The surface this nanobody covers on its target, a DUF721 domain-containing protein from Cytophagales, is largely helical, with greasy side chains set among polar and charged ones. All structures and binding outcomes here are computed, not measured.

Target: MYDKEYNKLPSRRTPDPKPIGEALKAFLDAQKWSVKYESNRLKVDWAKIVGEFVAQQTEKVEIRNKKIFIRVAQPTLRYELLMQKTSIIYRVNSHFGKRMIEDVVLL

Starting nanobody: QVQLQESGGGLVQAGGSLRLSCAASGNTSSIDAMGWYRQAPGKEREFVAGIRSSETIYADSVKGRFTISRDNAKNTVYLQMNSLKPEDTAVYYCAAFGIGEFASYWGQGTQVTVSS

Computed backbone of the complex, before any changes:
Amino acid sequence: MYDKEYNKLPSRRTPDPKPIGEALKAFLDAQKWSVKYESNRLKVDWAKIVGEFVAQQTEKVEIRNKKIFIRVAQPTLRYELLMQKTSIIYRVNSHFGKRMIEDVVLL
Amino acid sequence: QVQLQESGGGLVQAGGSLRLSCAASGNTSSIDAMGWYRQAPGKEREFVAGIRSSETIYADSVKGRFTISRDNAKNTVYLQMNSLKPEDTAVYYCAAFGIGEFASYWGQGTQVTVSS
């Protein structure tokens, strides 16, 4: 389960306040961790999102800049995924519970 | 439920043209994309062309010769096939793909035969 504490904005702590620069660094580090966590979860759960057959044929899957990049070995499967971009977007976003991607790119 | 009905197949000489039509009926608001596949005797079914929103997709073997289009008011997709070759001989199937789930609907197919 995703831990919200790793995504929280830095806040004032007790017993004493921390410098603004330190709080900003903690926020940025949490953002990097969240991106890494979501990328790893995508790879682990790919079969749940697209089904076992498609997952077994997937050579690469990655999310960048609100796009999911997918490489499959078989040209026939590539065309099938292109025809179903809307379903892929829906399933990925539903899996993460937020708008992770807006487009599908077949490599 | 969506039903697809192909028409426009037939026998044509090499170099000739045909226009296939696929009319969709039923719950057509659930359709996201439509396209054409074909299957020659003894071969696997292969993708020919597809259309989603304003985006078109063509198999390399038909680019420049075939054109897919859609009339949303009629829920009908067309495949204009020009410069036909004997290797284009196949049963052509219309397909529709739904929104949200990996759902697909298929027509019964229409025979296209290109004689040399």

Numbering runs sequentially along each chain, not by an antibody scheme. The binder starts out covering the target from Tyr79 to Arg91, plus Val50. Each design is built on the best so far, the reference, and compared with it.

## Design 1

The A33P, R52N, E101R, F102V variant is predicted to bind less strongly than the reference. In the reference, Ala33 rests on target Met83, Arg52 and Glu101 hydrogen-bond to target Thr86 and Ser87, and Phe102 lies against target Val50, Gln84, Ile88 and Arg91. Valine probably covers less of that patch, but no reliable pose emerges to confirm it.

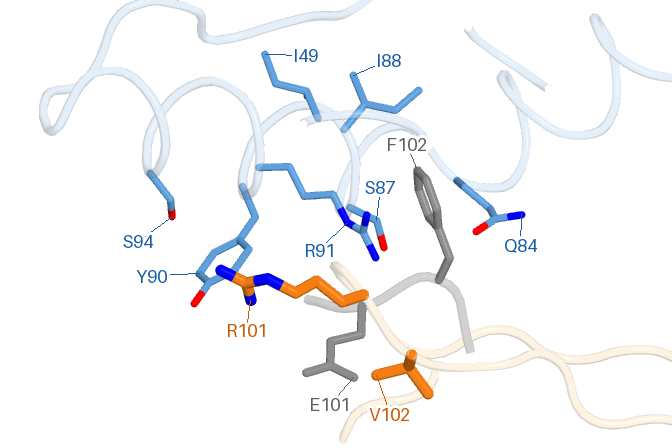
F102V and E101R overlaid on the earlier pose near Gln84, Ile88 and Arg91, with old side chains gray, new ones orange and target residues blue. Here and below, any dashes link polar atoms that lie close in one sampled model; a bond that most other predictions lack is treated as absent in the text.

## Design 2

After M34E, G50W, G100S and F102L, the binder is expected to hold on more loosely. Phe102 is again replaced, while the other three positions only graze the target in the reference. The variant cannot be placed with confidence, so the cause stays open.

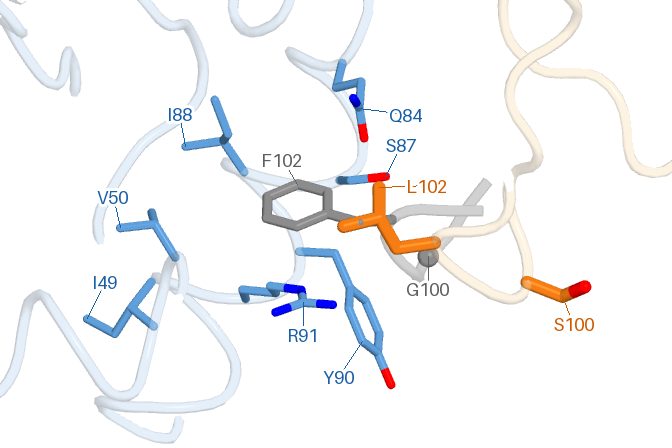
F102L and G100S overlaid on the earlier pose near target Val50, Ile88 and Arg91.

## Design 3

Judged against the reference, the Y58F variant's predicted hold is about the same. Either ring only brushes target Tyr79, so the hydroxyl seems dispensable. Binder Arg52 loses its hydrogen bond to target Thr86 at no apparent cost. Tyr58 stays.

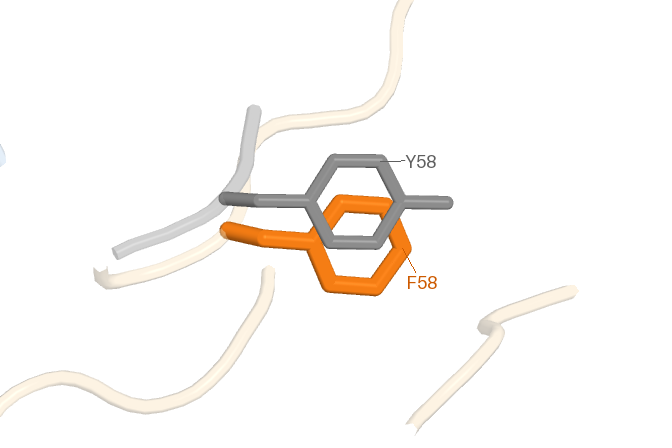
Y58F, with no target residue near enough to draw.

## Design 4

F102I alone decreases the predicted affinity, and leaves no dependable pose. In this background, isoleucine apparently cannot replace the broad ring lying across target Val50 and Ile88.

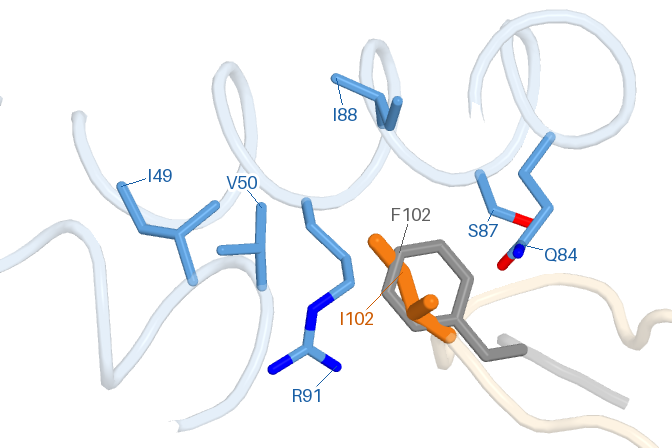
F102I beside target Val50, Gln84, Ile88 and Arg91.

## Design 5

With R52V and F97Y, the binder is predicted to bind more strongly, and this becomes the reference. Arg52 holds a positive charge close to target Lys85. Valine removes that likely repulsion and nestles against Met83 and Lys85. Tyr97 keeps phenylalanine's contacts with target Met83 and Gln84. Charge relief is a plausible explanation, though neither change is tested alone.

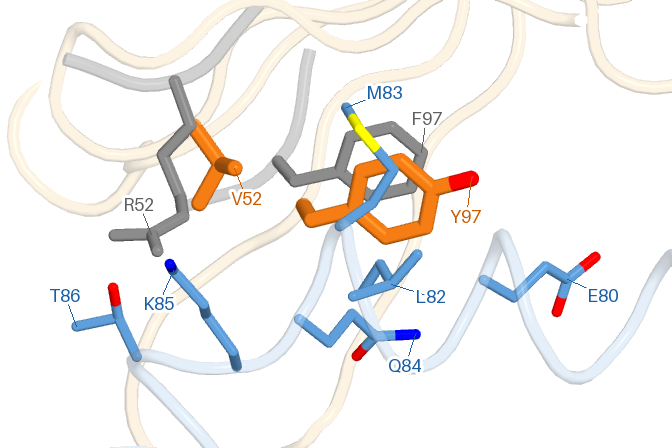
R52V and F97Y near target Met83, Gln84 and Lys85.

## Design 6

After V52L and G98E, the modelled grip is about as tight as the reference's. Leu52 only skims target Leu82 and Met83, where valine sits snugly on Met83 and Lys85. Glu98 keeps glycine's backbone hydrogen bond to target Ser87, which needs no particular side chain. Neither change is kept.

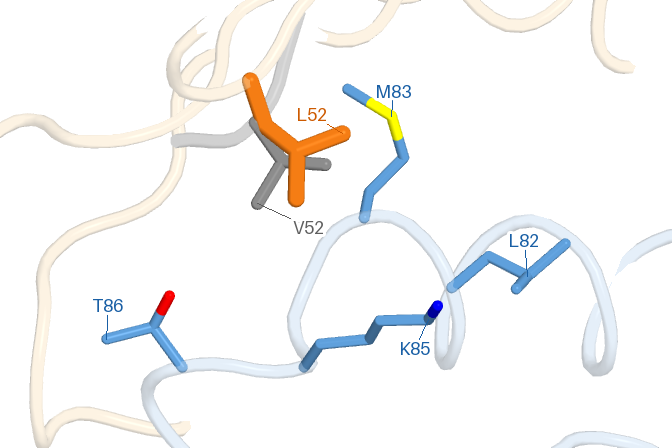
V52L near target Leu82, Met83 and Lys85.

## Design 7

The predicted hold of the V52A, E55R, I57L, Y97L variant is far looser. No trustworthy pose is found, but the old contacts suggest reasons. Binder Glu55 forms a salt bridge with target Lys85, which arginine would repel. The changes also shrink Val52, reshape Ile57 against target Tyr79, and remove the ring covering target Met83 and Gln84.

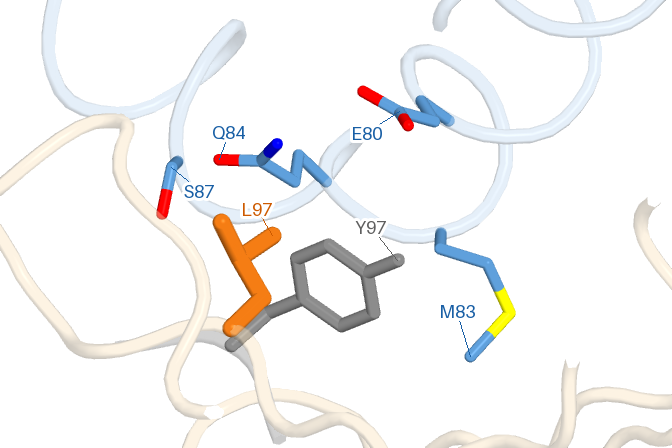
Y97L overlaid on the earlier pose near target Glu80, Met83 and Gln84.

## Design 8

Together, A33N, S54G, I99F and F102I increase the predicted affinity, giving a new reference. Asn33 hydrogen-bonds to the backbone of target Met83, where alanine only packs. Phe99 keeps the contact with target Thr86 and extends to Tyr90. Ile102 covers target Val50, Ser87, Ile88 and Arg91, while position 54 makes no lasting contact either way.

The gain comes despite losing the salt bridge from binder Glu55. Since F102I alone is unfavorable in design 4, its effect may depend on its neighbors, or the other changes may outweigh it.

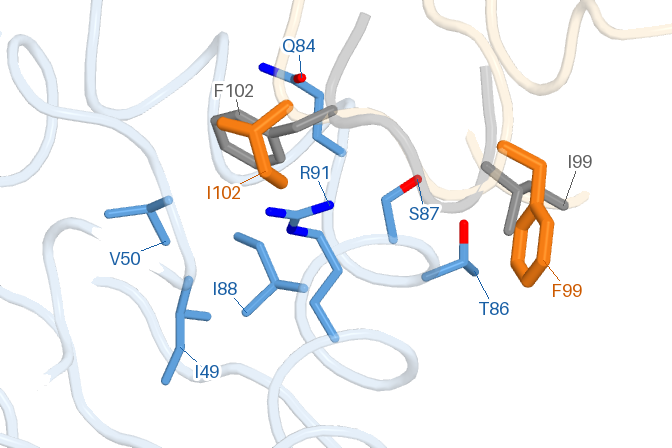
F102I and I99F near target Val50, Thr86, Ile88 and Arg91.

## Design 9

The V52G, Y97N, G98I, G100F variant is predicted to bind much less strongly. Gly52 gives up valine's packing on target Met83 and Lys85. Asn97 hydrogen-bonds to target Gln84 but no longer covers Met83. Ile98 and Phe100 keep their backbone bonds, and Phe100 reaches target Tyr90 while binder Phe99 loses it. Uncovering Met83 at these two positions may cost more than the new contacts repay.

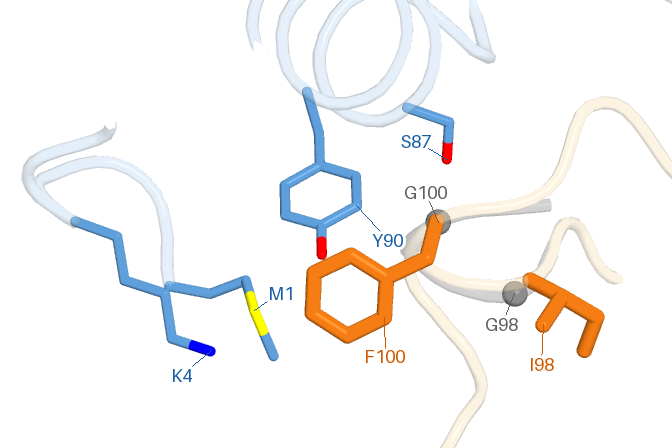
G100F and G98I near target Ser87 and Tyr90.

## Design 10

After G35R and G50L, the binder is expected to hold on far more loosely, with no convincing pose. Both glycines lie just within reach of target Met83. They may leave room for that methionine, which larger side chains would crowd.

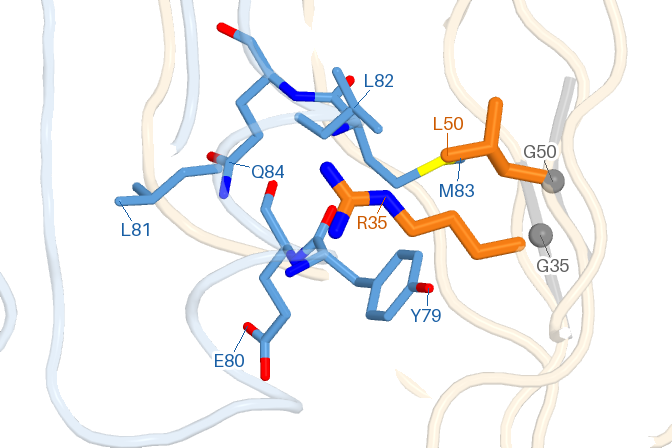
G35R and G50L overlaid on the earlier pose near target Tyr79, Glu80 and Met83.

## Design 11

Against the reference, the computed hold of the I51V, V52P, Y97D, G100N variant is far looser, and its pose is uncertain. Aspartate replaces the ring on target Met83 with a negative charge near Glu80, a likely mismatch. Pro52 and Asn100 could also distort their loops, while binder Ile51 has little contact to lose.

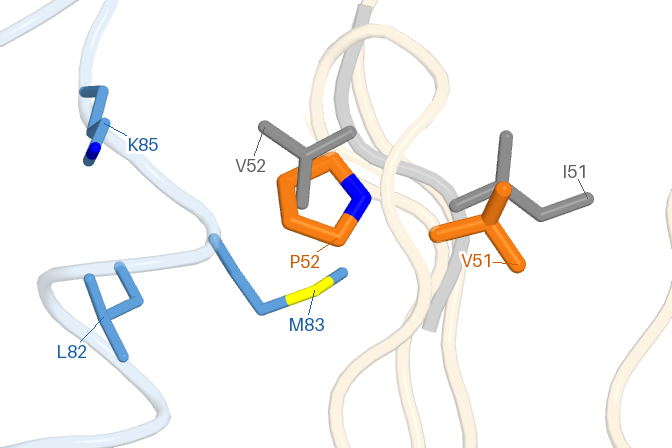
V52P and I51V near target Leu82, Met83 and Lys85.

## Design 12

I57R with G100F sharply decreases the predicted affinity. Arginine puts a charge where binder Ile57 rests on target Leu82. Gly100 bonds through its backbone to target Ser87 and Arg91, but Phe100 keeps those bonds in design 9, so the ring need not break them. Without a reliable pose, the two changes cannot be separated.

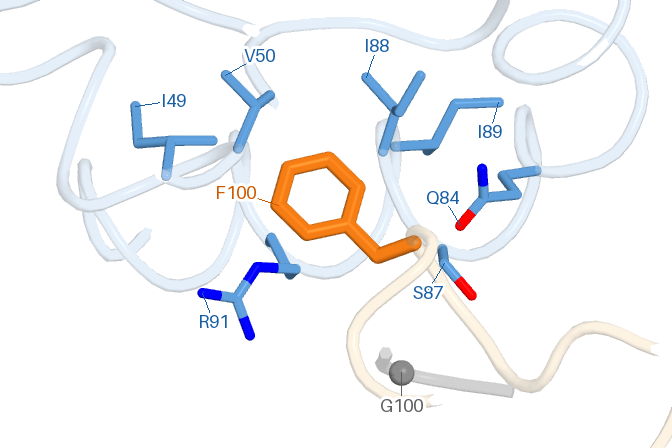
G100F overlaid on the earlier pose near target Ser87, Ile88 and Arg91.

## Design 13

The I51L, I102A variant is predicted to bind less strongly. Position 51 only grazes target Met83 before and after. Ala102 loses isoleucine's packing on target Val50 and Ile88 and hardly reaches Ser87 and Arg91. That bare hydrophobic patch is the likelier cause, though binder Gly98 also loses its backbone bond.

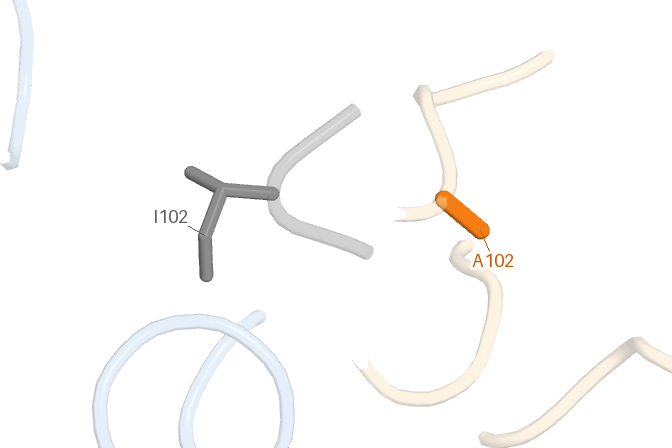
I102A with the old binder overlaid on the new pose, and no target residue near enough to draw.

## Design 14

After G100S and A103F, the modelled grip is far looser. Ser100 touches target Tyr90 but loses glycine's backbone bonds to Ser87 and Arg91. Phe103 loses alanine's backbone bond to target Gln84, and binder Phe99 comes off Thr86 and Tyr90. CDR3 appears to slip out of register with the helix.

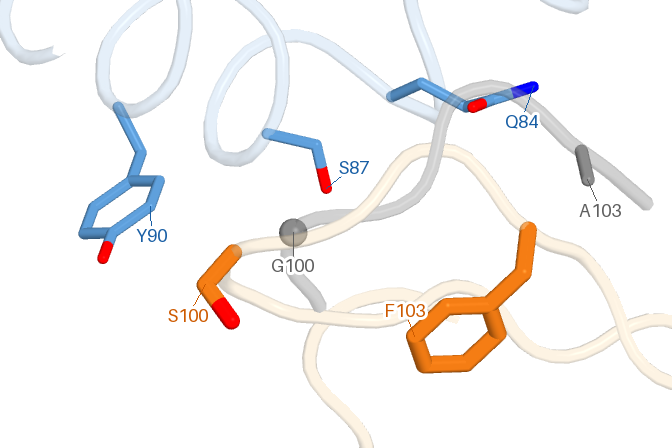
G100S and A103F near target Gln84, Ser87 and Tyr90.

## Design 15

The G98L variant's predicted hold is far firmer, and it becomes the reference. Leu98 makes the same backbone bond to target Ser87 as glycine, with no new packing of its own. Elsewhere, binder Ser104 gains a hydrogen bond to target Glu80, while binder Asp32, Phe47 and Val52 lose contacts.

These contacts do not explain so large a gain. Leucine may steady the loop, although Glu98 brings no net benefit in design 6 and Ile98 does not rescue design 9.

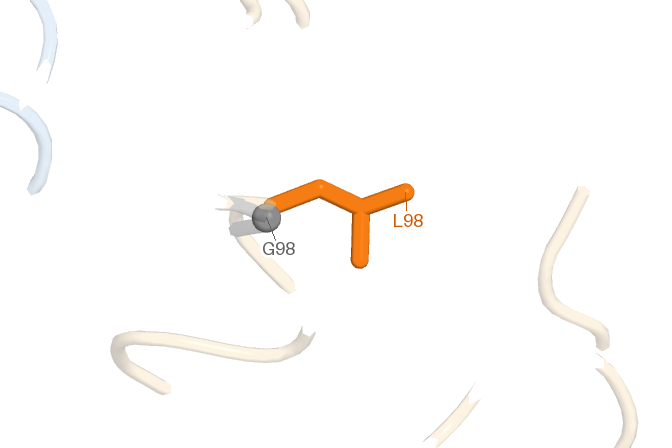
G98L, with no target residue near enough to draw.

## Design 16

Y97I alone greatly decreases the predicted affinity, leaving no credible pose. Tyr97 spans target Glu80, Met83 and Gln84. Isoleucine is hydrophobic but shorter and branched, so the broad, flat ring seems to be what counts. That fits the losses in designs carrying leucine, asparagine or aspartate here.

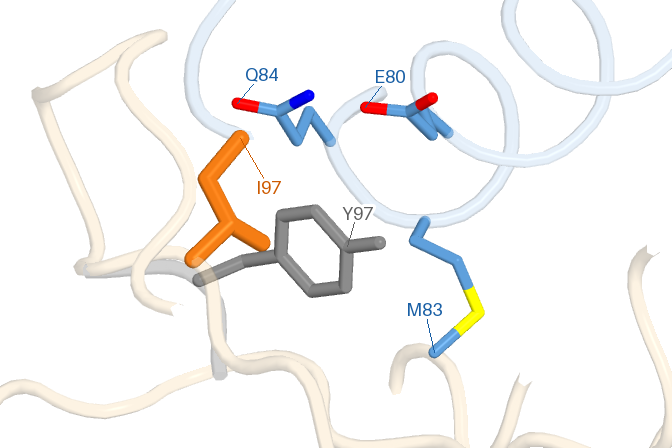
Y97I overlaid on the earlier pose near target Glu80, Met83 and Gln84.

## Design 17

The N33S, F99I, I102F, A103P variant is predicted to bind much less strongly. Ser33 keeps the bond to target Met83's backbone, and Phe102 covers isoleucine's patch plus Gln84. However, Ile99 no longer reaches target Tyr90, and Pro103, which has no backbone NH, loses the bond to target Gln84. Binder Tyr97 and Ser104 also let go of target Glu80. Proline disrupting the loop is a reasonable suspect.

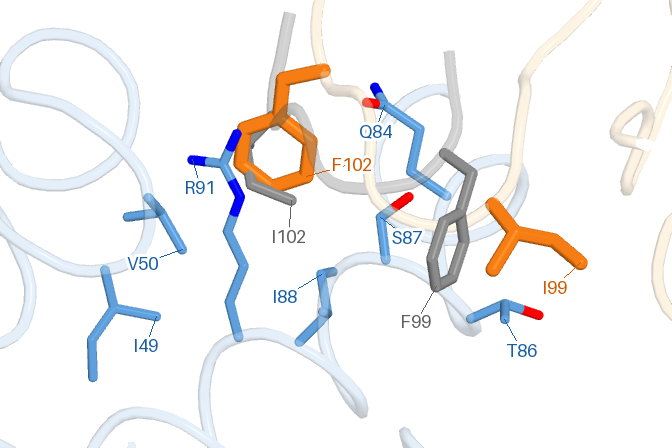
I102F and F99I near target Val50, Thr86, Ile88 and Arg91.

## What this target wants

The best overall is design 15, which carries A33N, R52V, S54G, F97Y, G98L, I99F and F102I. It has a confidently modelled interface and is predicted to bind far more strongly than the starting nanobody.

Final nanobody: QVQLQESGGGLVQAGGSLRLSCAASGNTSSIDNMGWYRQAPGKEREFVAGIVSGETIYADSVKGRFTISRDNAKNTVYLQMNSLKPEDTAVYYCAAYLFGEIASYWGQGTQVTVSS

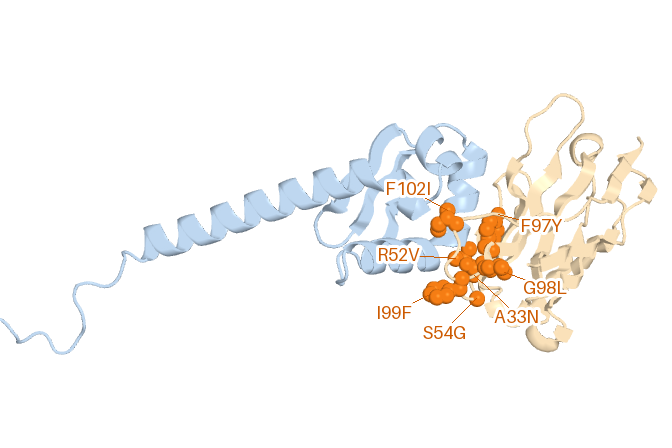
The final complex, target pale blue and binder pale orange, with side chains that differ from the start as orange spheres.

The predictions favor a CDR3 that follows the target helix, with backbone hydrogen bonds from binder positions 98, 100 and 103 to target Ser87, Arg91 and Gln84. The clearest single-change evidence supports leucine at 98 and an aromatic ring at 97, over target Met83 and Gln84. Less directly, the results favor phenylalanine at 99 for target Tyr90 and a sizeable hydrophobic side chain at 102 for target Val50 and Ile88.

Around target Leu82 and Met83, the favored binder has hydrophobic residues at 52 and 57 and a hydrogen-bonding side chain at 33. Its Tyr37, Arg45, Phe47, Ser104 and Trp106 cover target Thr76, Tyr79 and Glu80.

The predictions argue against positive charge near target Lys85, bulk at binder glycines 35 and 50, and replacing Gly100 or Ala103. Those warnings come from combined changes, so they are less certain for any one position.